# Editing a nanobody against an archaeal ArsR-type protein

Target, an HTH arsR-type domain-containing protein from a Thermoprotei archaeon: MPEKILSVTEALRNPRRRLIVSYLIERLEVPFSKLARELNMSAGTLYNHLAILLRVGLINMYRKRGRVFVRINEELLINKRVNKCVSSV

Starting nanobody: QVQLQESGGGLVQAGDSLRLSCAASGRSVRIYRGGWFRQAPGKEREFVAGIVWSGGSTHYADFVKGRFTISRDNVKNTVYLQMNSLKPEDTAVYYCAALATDDDGEEEEIKQYWGQGTQVTVSS

In silico complex, binder last:
């Protein structure tokens, strides 16, 4: 895992970023344009939020077949859940 | 690997203008968002301006107050920052940033890239 300067907690203080992550958890990967429409965000606003989420490792972004896609980083979320379970054992 | 190179920084007097340039280079560069950040001594790096490559939509930090204008050149893969009415408090290292790809595989990861910075110094 690359080293992070900004914490996940800091990235998720903004309610719009929490909304983005919530939407992606259930869908795993969504076209950028669909995400913008569904969350009623301009492209500029969405790119600003996604840059922050990408920097903290919560999402990845890809270009596929001429479109931009946004993907939740399941490994980060799974690792946090697994770590909690291991700590309880 | 996208490389970003800033230019156009320097020493100017309050009230002057400067134009910063940031050229992106790489094997197969495609830019999705360009931007400028700055860092004054002893301060955290802060957002200045951003531009969405498709359509050219712009966004500015509140402290800009209409003094700076971000733009881009699609052909040259270059982002610009026109800085007018400069003040001593604008003194900082200015960093170019971009969300971009640099390969042409079936799935291309978009990453955030940073330049090395260019010094802007505004004397009173």
């Amino acid at each position: 895992m690359p080293e992070k300067i900004l914490s996940v907690t800091e990235a998720l203080r903004n309610p719009r970023r929490r909304l983005i992550v919530s939407y992606l958890i259930e869908r795993l990967e969504v076209p950028f344009s669909k995400l913008a429409r569904e969350l009623n965000m301009s492209a500029g606003t969405l790119y600003n939020h996604l840059a922050i989420l990408l920097r903290v490792g919560l999402i990845n972004m890809y270009r596929k077949r001429g479109r931009v896609f946004v993907r939740i980083n399941e490994e980060l979320l799974i690792n946090k859940r697994v770590n909690k379970c291991v700590s309880s054992v | 690997q996208v490389q970003l190179q800033e230019s156009g920084g320097g020493l100017v007097q309050a009230g002057d203008s400067l134009r910063l340039s940031c050229a992106a280079s790489g094997r197969s560069v495609r830019i999705y968002r360009g931007g400028w950040f700055r860092q004054a001594p002893g301060k955290e790096r802060e957002f200045v301006a951003g531009i969405v490559w498709s359509g050219g939509s712009t966004h500015y930090a509140d402290f800009v107050k209409g003094r700076f204008t971000i733009s881009r050149d699609n052909v040259k893969n270059t982002v610009y920052l026109q800085m007018n009415s400069l003040k001593p408090e604008d003194t900082a290292v200015y960093y170019c940033a971009a969300l971009a790809t640099d390969d042409d595989g079936e799935e291309e990861e978009i990453k955030q890239y940073w330049g090395q910075g260019t010094q802007v110094t505004v004397s009173s």

The binder began on two neighbouring surfaces of the target: a helix bearing Gly44, Tyr47 and Asn48, and strands bearing Met61, Tyr62, Val68 and the basic Arg63, Lys64 and Arg71. Residues are numbered sequentially along each chain, not by an antibody scheme.

All structures and outcomes here were computed, and none was measured. Each mutant was compared with the parent sequence, meaning the best design up to that point.

## 1. Y32I + E108Q

Judged against the parent sequence, Y32I + E108Q conferred diminished predicted binding. The binder's Tyr32, in CDR1, had lain against target Tyr47, Arg63 and Val68 and hydrogen-bonded to Arg63, while Glu108, in CDR3, had formed a salt bridge with that arginine. The mutant could not be placed reliably. Removing both polar links together may have been the cost.

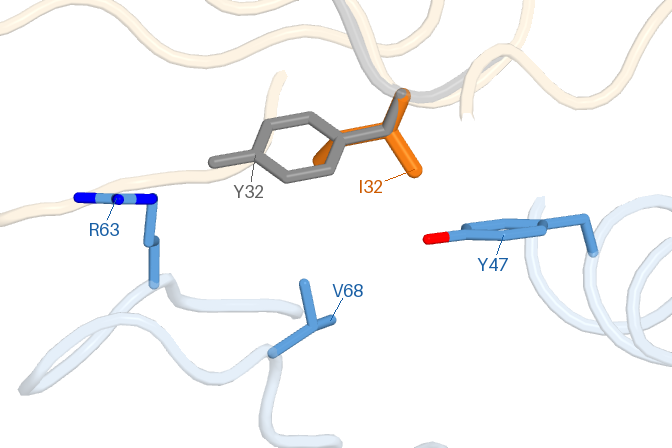
Y32I overlaid on the parent's pose near Tyr47, Arg63 and Val68, with the old side chain gray, the new one orange and target residues blue. In every panel, a dashed line is a polar contact in that particular model; some don't hold up in repeat predictions, and the text doesn't count them.

## 2. Q112L

With Q112L, binding was expected to decrease sharply. The binder's Gln112, in CDR3, had only grazed target Ala51 and Leu54, and the mutant had no dependable pose. Such light contacts did not explain so large a loss.

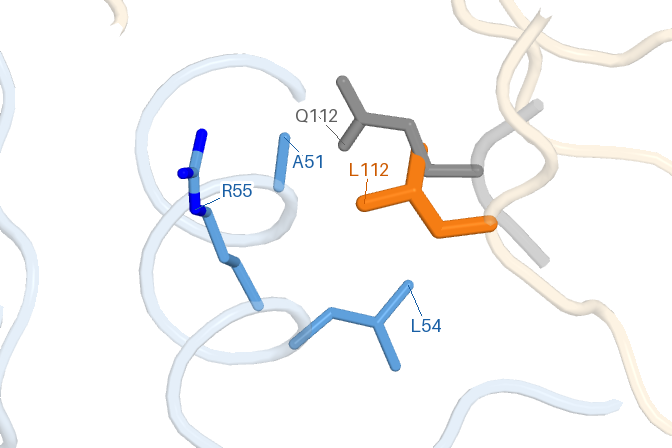
Q112L beside target Ala51, Leu54 and Arg55.

## 3. I110Q

The I110Q mutant was predicted to lose much of its affinity. The binder's Ile110, in CDR3, had made a backbone hydrogen bond with target Met61 and nestled against Met61, Tyr62 and Val68. No trustworthy pose emerged, plausibly because a polar amide suited this hydrophobic patch poorly.

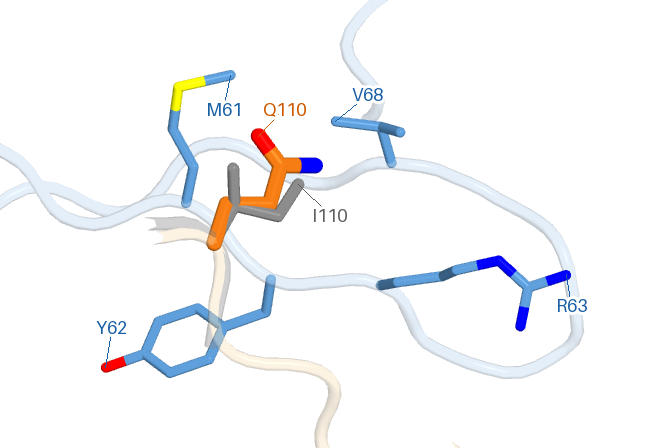
I110Q overlaid on the parent's pose near target Met61, Tyr62, Arg63 and Val68.

## 4. E108L

E108L conferred greatly diminished binding in the prediction. The binder's Glu108 had held target Arg63 by both a backbone hydrogen bond and a salt bridge. Leucine offered no polar group to the arginine, which may be why the mutant's placement was uncertain.

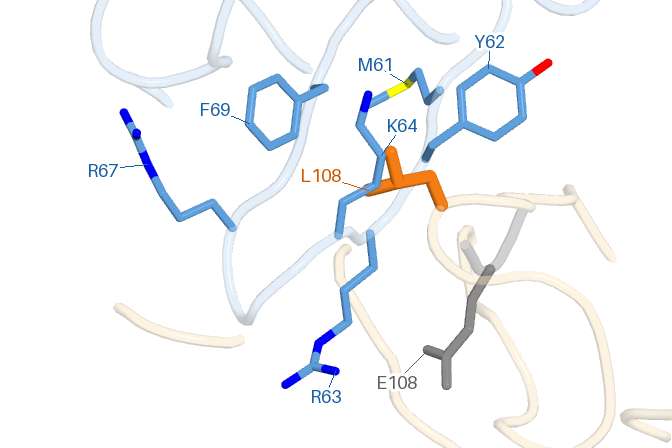
E108L overlaid on the parent's pose near target Tyr62, Arg63 and Lys64.

## 5. R33E + E108Q

For R33E + E108Q, binding was expected to increase. In the binder's CDR1, Glu33 kept the contact Arg33 had made with target Tyr47 but lost its hydrogen bond to Asn48, which the binder's framework Phe47 now touched. Gln108 gave up the salt bridge to target Arg63, yet still lay against it and kept the backbone bond.

Removing an arginine near a basic target may have helped, although neither edit could be credited alone. This mutant became the parent sequence.

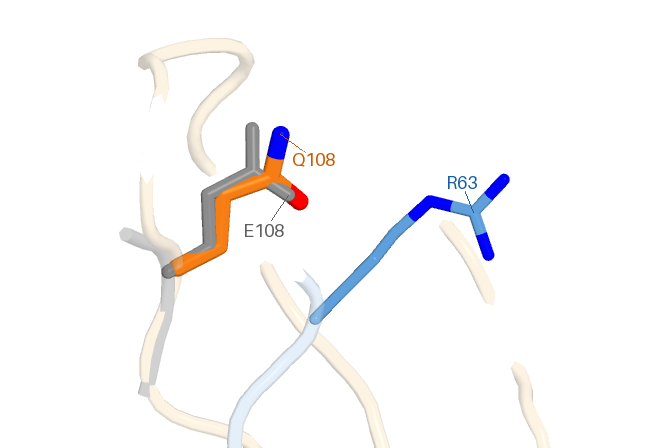
E108Q beside target Arg63.

## 6. E106D

The E106D mutant was predicted to keep about the same affinity. At this CDR3 position, glutamate and the shorter aspartate both merely brushed target Arg63, Lys64 and Arg65, so length apparently mattered little. The edit was not kept.

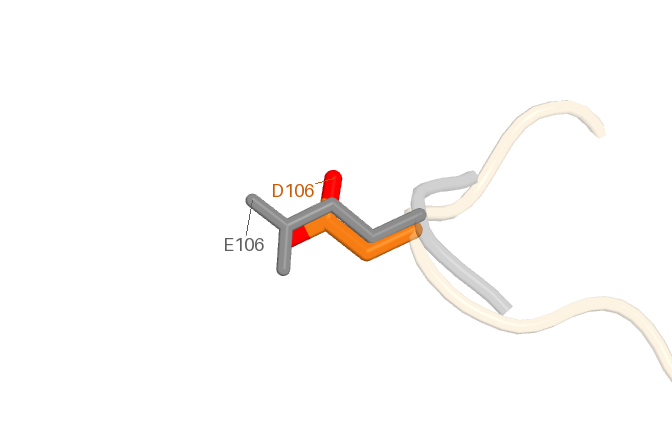
E106D, with no target residue close enough to be drawn.

## 7. Q112K

Q112K conferred far weaker predicted binding than the parent sequence. The binder's Gln112 had by now formed a hydrogen bond to target Arg55, whereas Lys112 only skimmed Ala51. Losing that bond and placing a positive charge near the arginine probably both hurt.

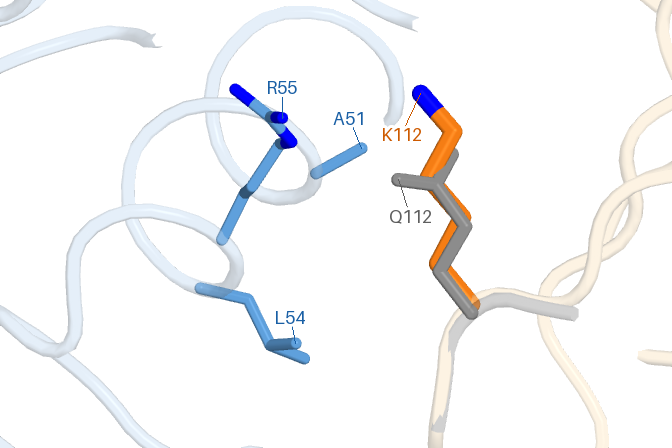
Q112K beside target Ala51, Leu54 and Arg55.

## 8. E107A

With E107A, binding was expected to decrease. The binder's Glu107, in CDR3, had rested on target Tyr62 and Lys64 and formed a salt bridge with Arg71. Alanine kept only the Lys64 contact, suggesting that the acid's reach and charge were useful.

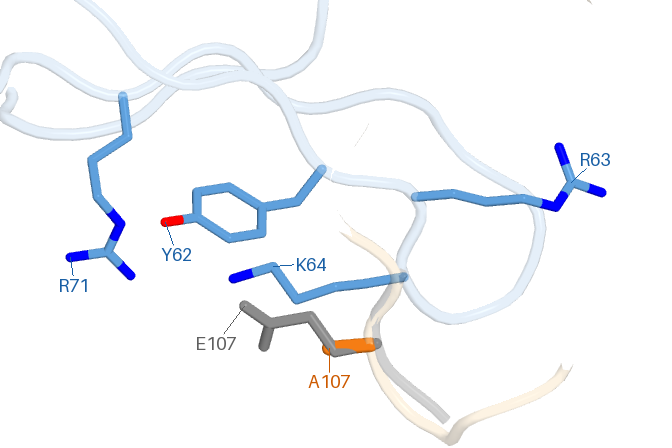
E107A among target Tyr62, Arg63, Lys64 and Arg71.

## 9. E33N

The E33N mutant was predicted to gain affinity. The binder's Asn33 lay against target Tyr47 just as Glu33 had, so the contacts did not explain the gain. A neutral amide may have been easier to bury than an acid lacking a charged partner. E33N was carried forward.

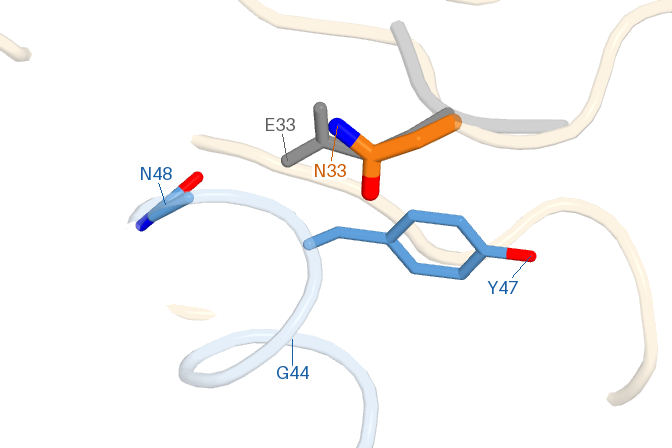
E33N beside target Gly44, Tyr47 and Asn48.

## 10. Y32R + E106L

Y32R + E106L conferred much poorer modelled binding. The binder's Tyr32 had covered target Tyr47, Arg63 and Val68, while Glu106 had been peripheral. The mutant found no reliable pose. Arg32 may have been repelled by target Arg63, but the edits were not separated.

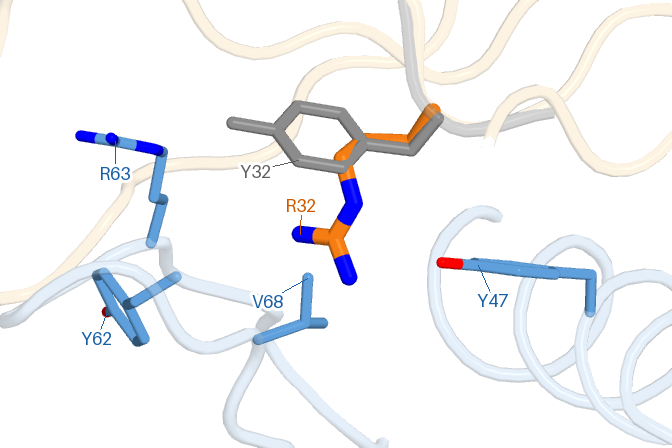
Y32R overlaid on the parent's pose near target Tyr47, Tyr62, Arg63 and Val68.

## 11. L99I + Q112N

For L99I + Q112N, binding was expected to fall steeply. In the binder's CDR3, Leu99 had touched target Tyr47, but Ile99 met Ala51 and Leu54 instead. Asn112 lay against Leu54 and lacked the glutamine's hydrogen bond to Arg55.

The binder's Trp114 now touched target Arg55, and its Glu44 came near the like-charged target Glu10. These changes suggested a shifted binder, for which either edit could have been responsible.

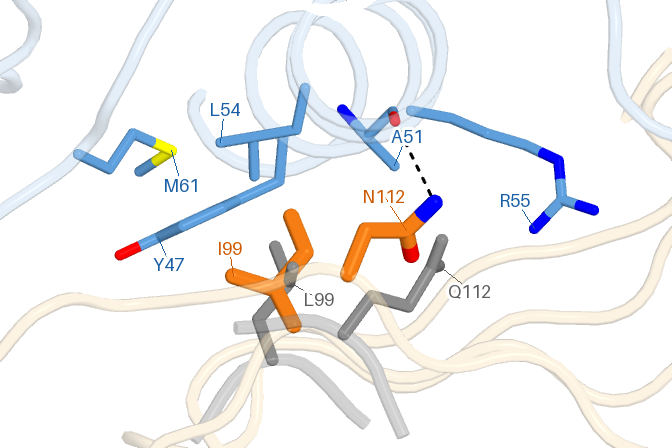
L99I + Q112N among target Tyr47, Ala51, Leu54, Arg55 and Met61.

## 12. Y32D + L99P

The Y32D + L99P mutant was predicted to lose a great deal of affinity. Both original side chains had pressed against target Tyr47, and the mutant's position could not be established. Aspartate put a charge beside the ring and proline constrained the backbone, either of which might have disrupted the fit.

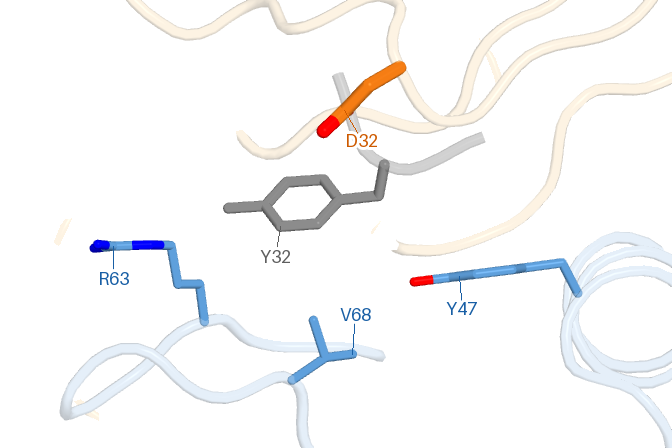
Y32D overlaid on the parent's pose near target Tyr47, Arg63 and Val68.

## 13. V52L + E107Y

V52L + E107Y conferred severely diminished predicted binding, with no dependable pose. The binder's Val52, in CDR2, had fitted against target Ala43 and Tyr47, where leucine may have been too large. Tyr107 could not replace the salt bridge to target Arg71. The share of each edit remained unknown.

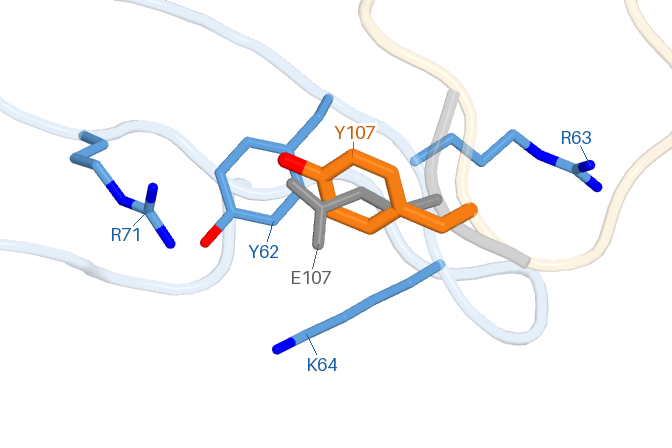
E107Y among target Tyr62, Arg63, Lys64 and Arg71.

## 14. E106M

With E106M, binding was expected to stay roughly level. Like the glutamate, the binder's Met106 scarcely reached target Arg63, Lys64 and Arg65, so charge seemed unimportant here. Elsewhere, the binder's Trp114 gained packing and a hydrogen bond with target Glu3, while Gln112 lost its bond to Arg55. The parent sequence was retained.

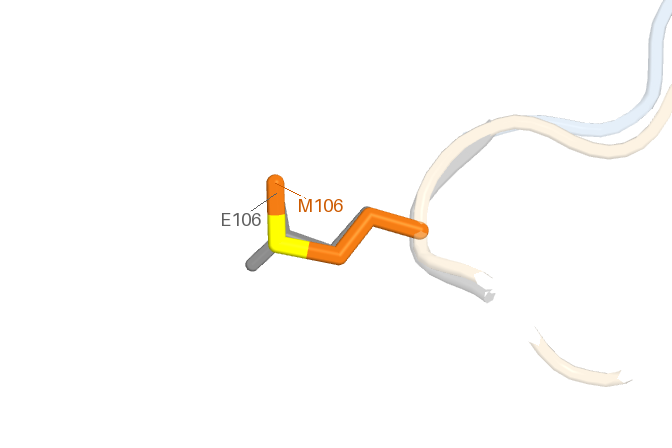
E106M, with no target residue near enough to be drawn.

## 15. N33D

The N33D mutant was predicted to lose affinity. Both binder residues touched target Tyr47, so the contacts again gave no reason. Because the two are nearly the same shape, the result pointed to a preference for the neutral amide over an acid.

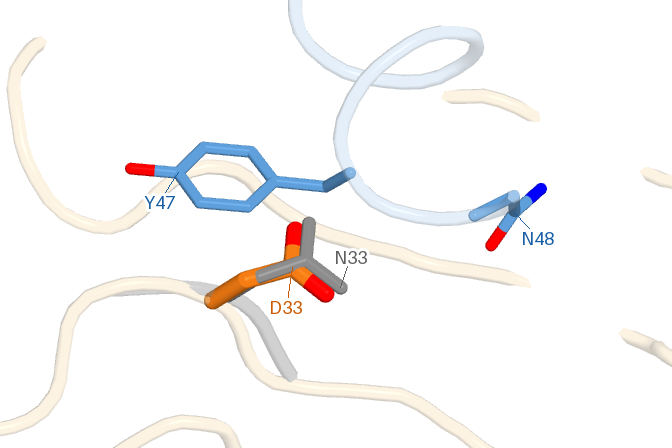
N33D beside target Tyr47 and Asn48.

## 16. Y32I

Judged against the parent sequence, Y32I conferred improved predicted binding. The binder's Ile32 kept the contact with target Tyr47 and gave up those with Arg63 and Val68. The binder also gained a hydrogen bond from Gln108 to target Arg63, a salt bridge from Glu107 to Lys64, and a contact from framework Tyr95 to Met1.

The smaller side chain may have let CDR3 settle against the strands. Mutant 1 had carried the same edit and Gln108, but with Arg33 rather than Asn33, so the benefit apparently depended on that neighbour. Y32I was kept.

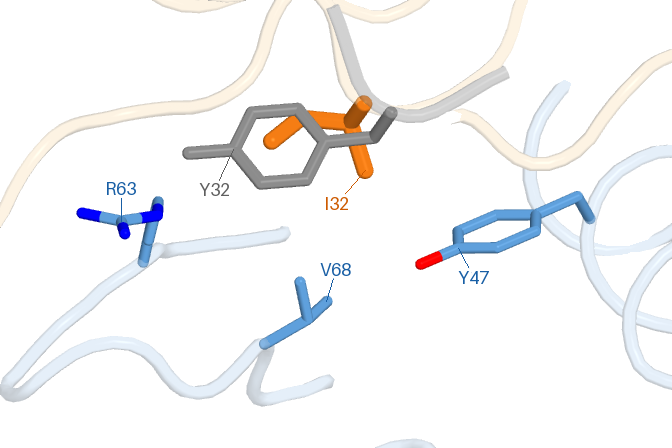
Y32I beside target Tyr47, Arg63 and Val68.

## 17. I110F

With I110F, binding was expected to decrease drastically, and no reliable pose was found. Phenylalanine was hydrophobic like the binder's Ile110, but its ring was probably too bulky for the space among target Met61, Tyr62 and Val68.

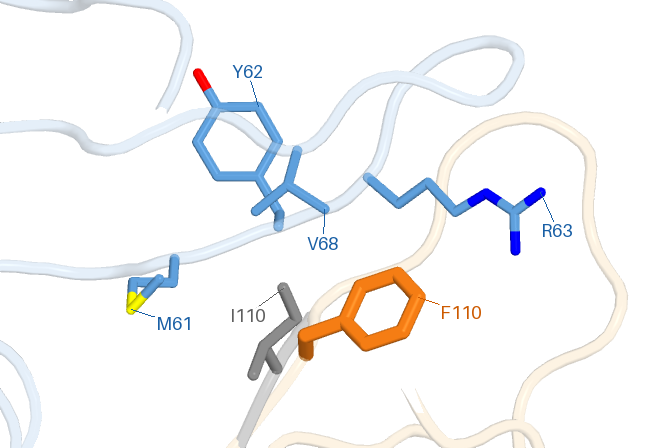
I110F among target Met61, Tyr62, Arg63 and Val68.

## What this target wants from a binder

The best design was mutant 16, carrying Y32I + R33N + E108Q relative to the start. Its predicted binding was far better, and its interface was modelled with confidence.

Final sequence: QVQLQESGGGLVQAGDSLRLSCAASGRSVRIINGGWFRQAPGKEREFVAGIVWSGGSTHYADFVKGRFTISRDNVKNTVYLQMNSLKPEDTAVYYCAALATDDDGEEQEIKQYWGQGTQVTVSS

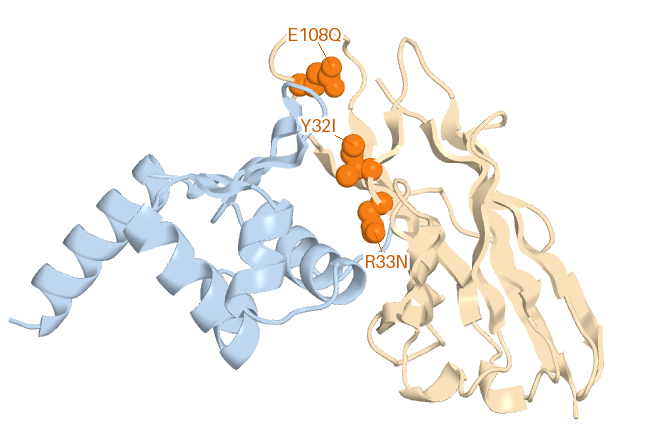
The final complex, with the target pale blue, the binder pale orange and side chains that differ from the start as orange spheres.

Along the target's strands, the predictions favored a CDR3 whose backbone paired with Met61 and Arg63. They favored isoleucine at binder position 110 for the hydrophobic patch, glutamate at 107 for Lys64 and Arg71, and a polar residue such as glutamine at 108 for Arg63.

On the helix, they favored compact, neutral side chains around target Tyr47: Ile32 together with Asn33, plus Val52 and Leu99, although these last two were only changed in paired edits. Gln112, facing target Arg55, outperformed each replacement tried, while position 106 tolerated aspartate or methionine.

The predictions argued against acids at binder position 33, leucine at 108, polar or bulky residues at 110, lysine or leucine at 112, and removing the acid at 107. Charged residues at 32 also fared badly, though only in paired edits.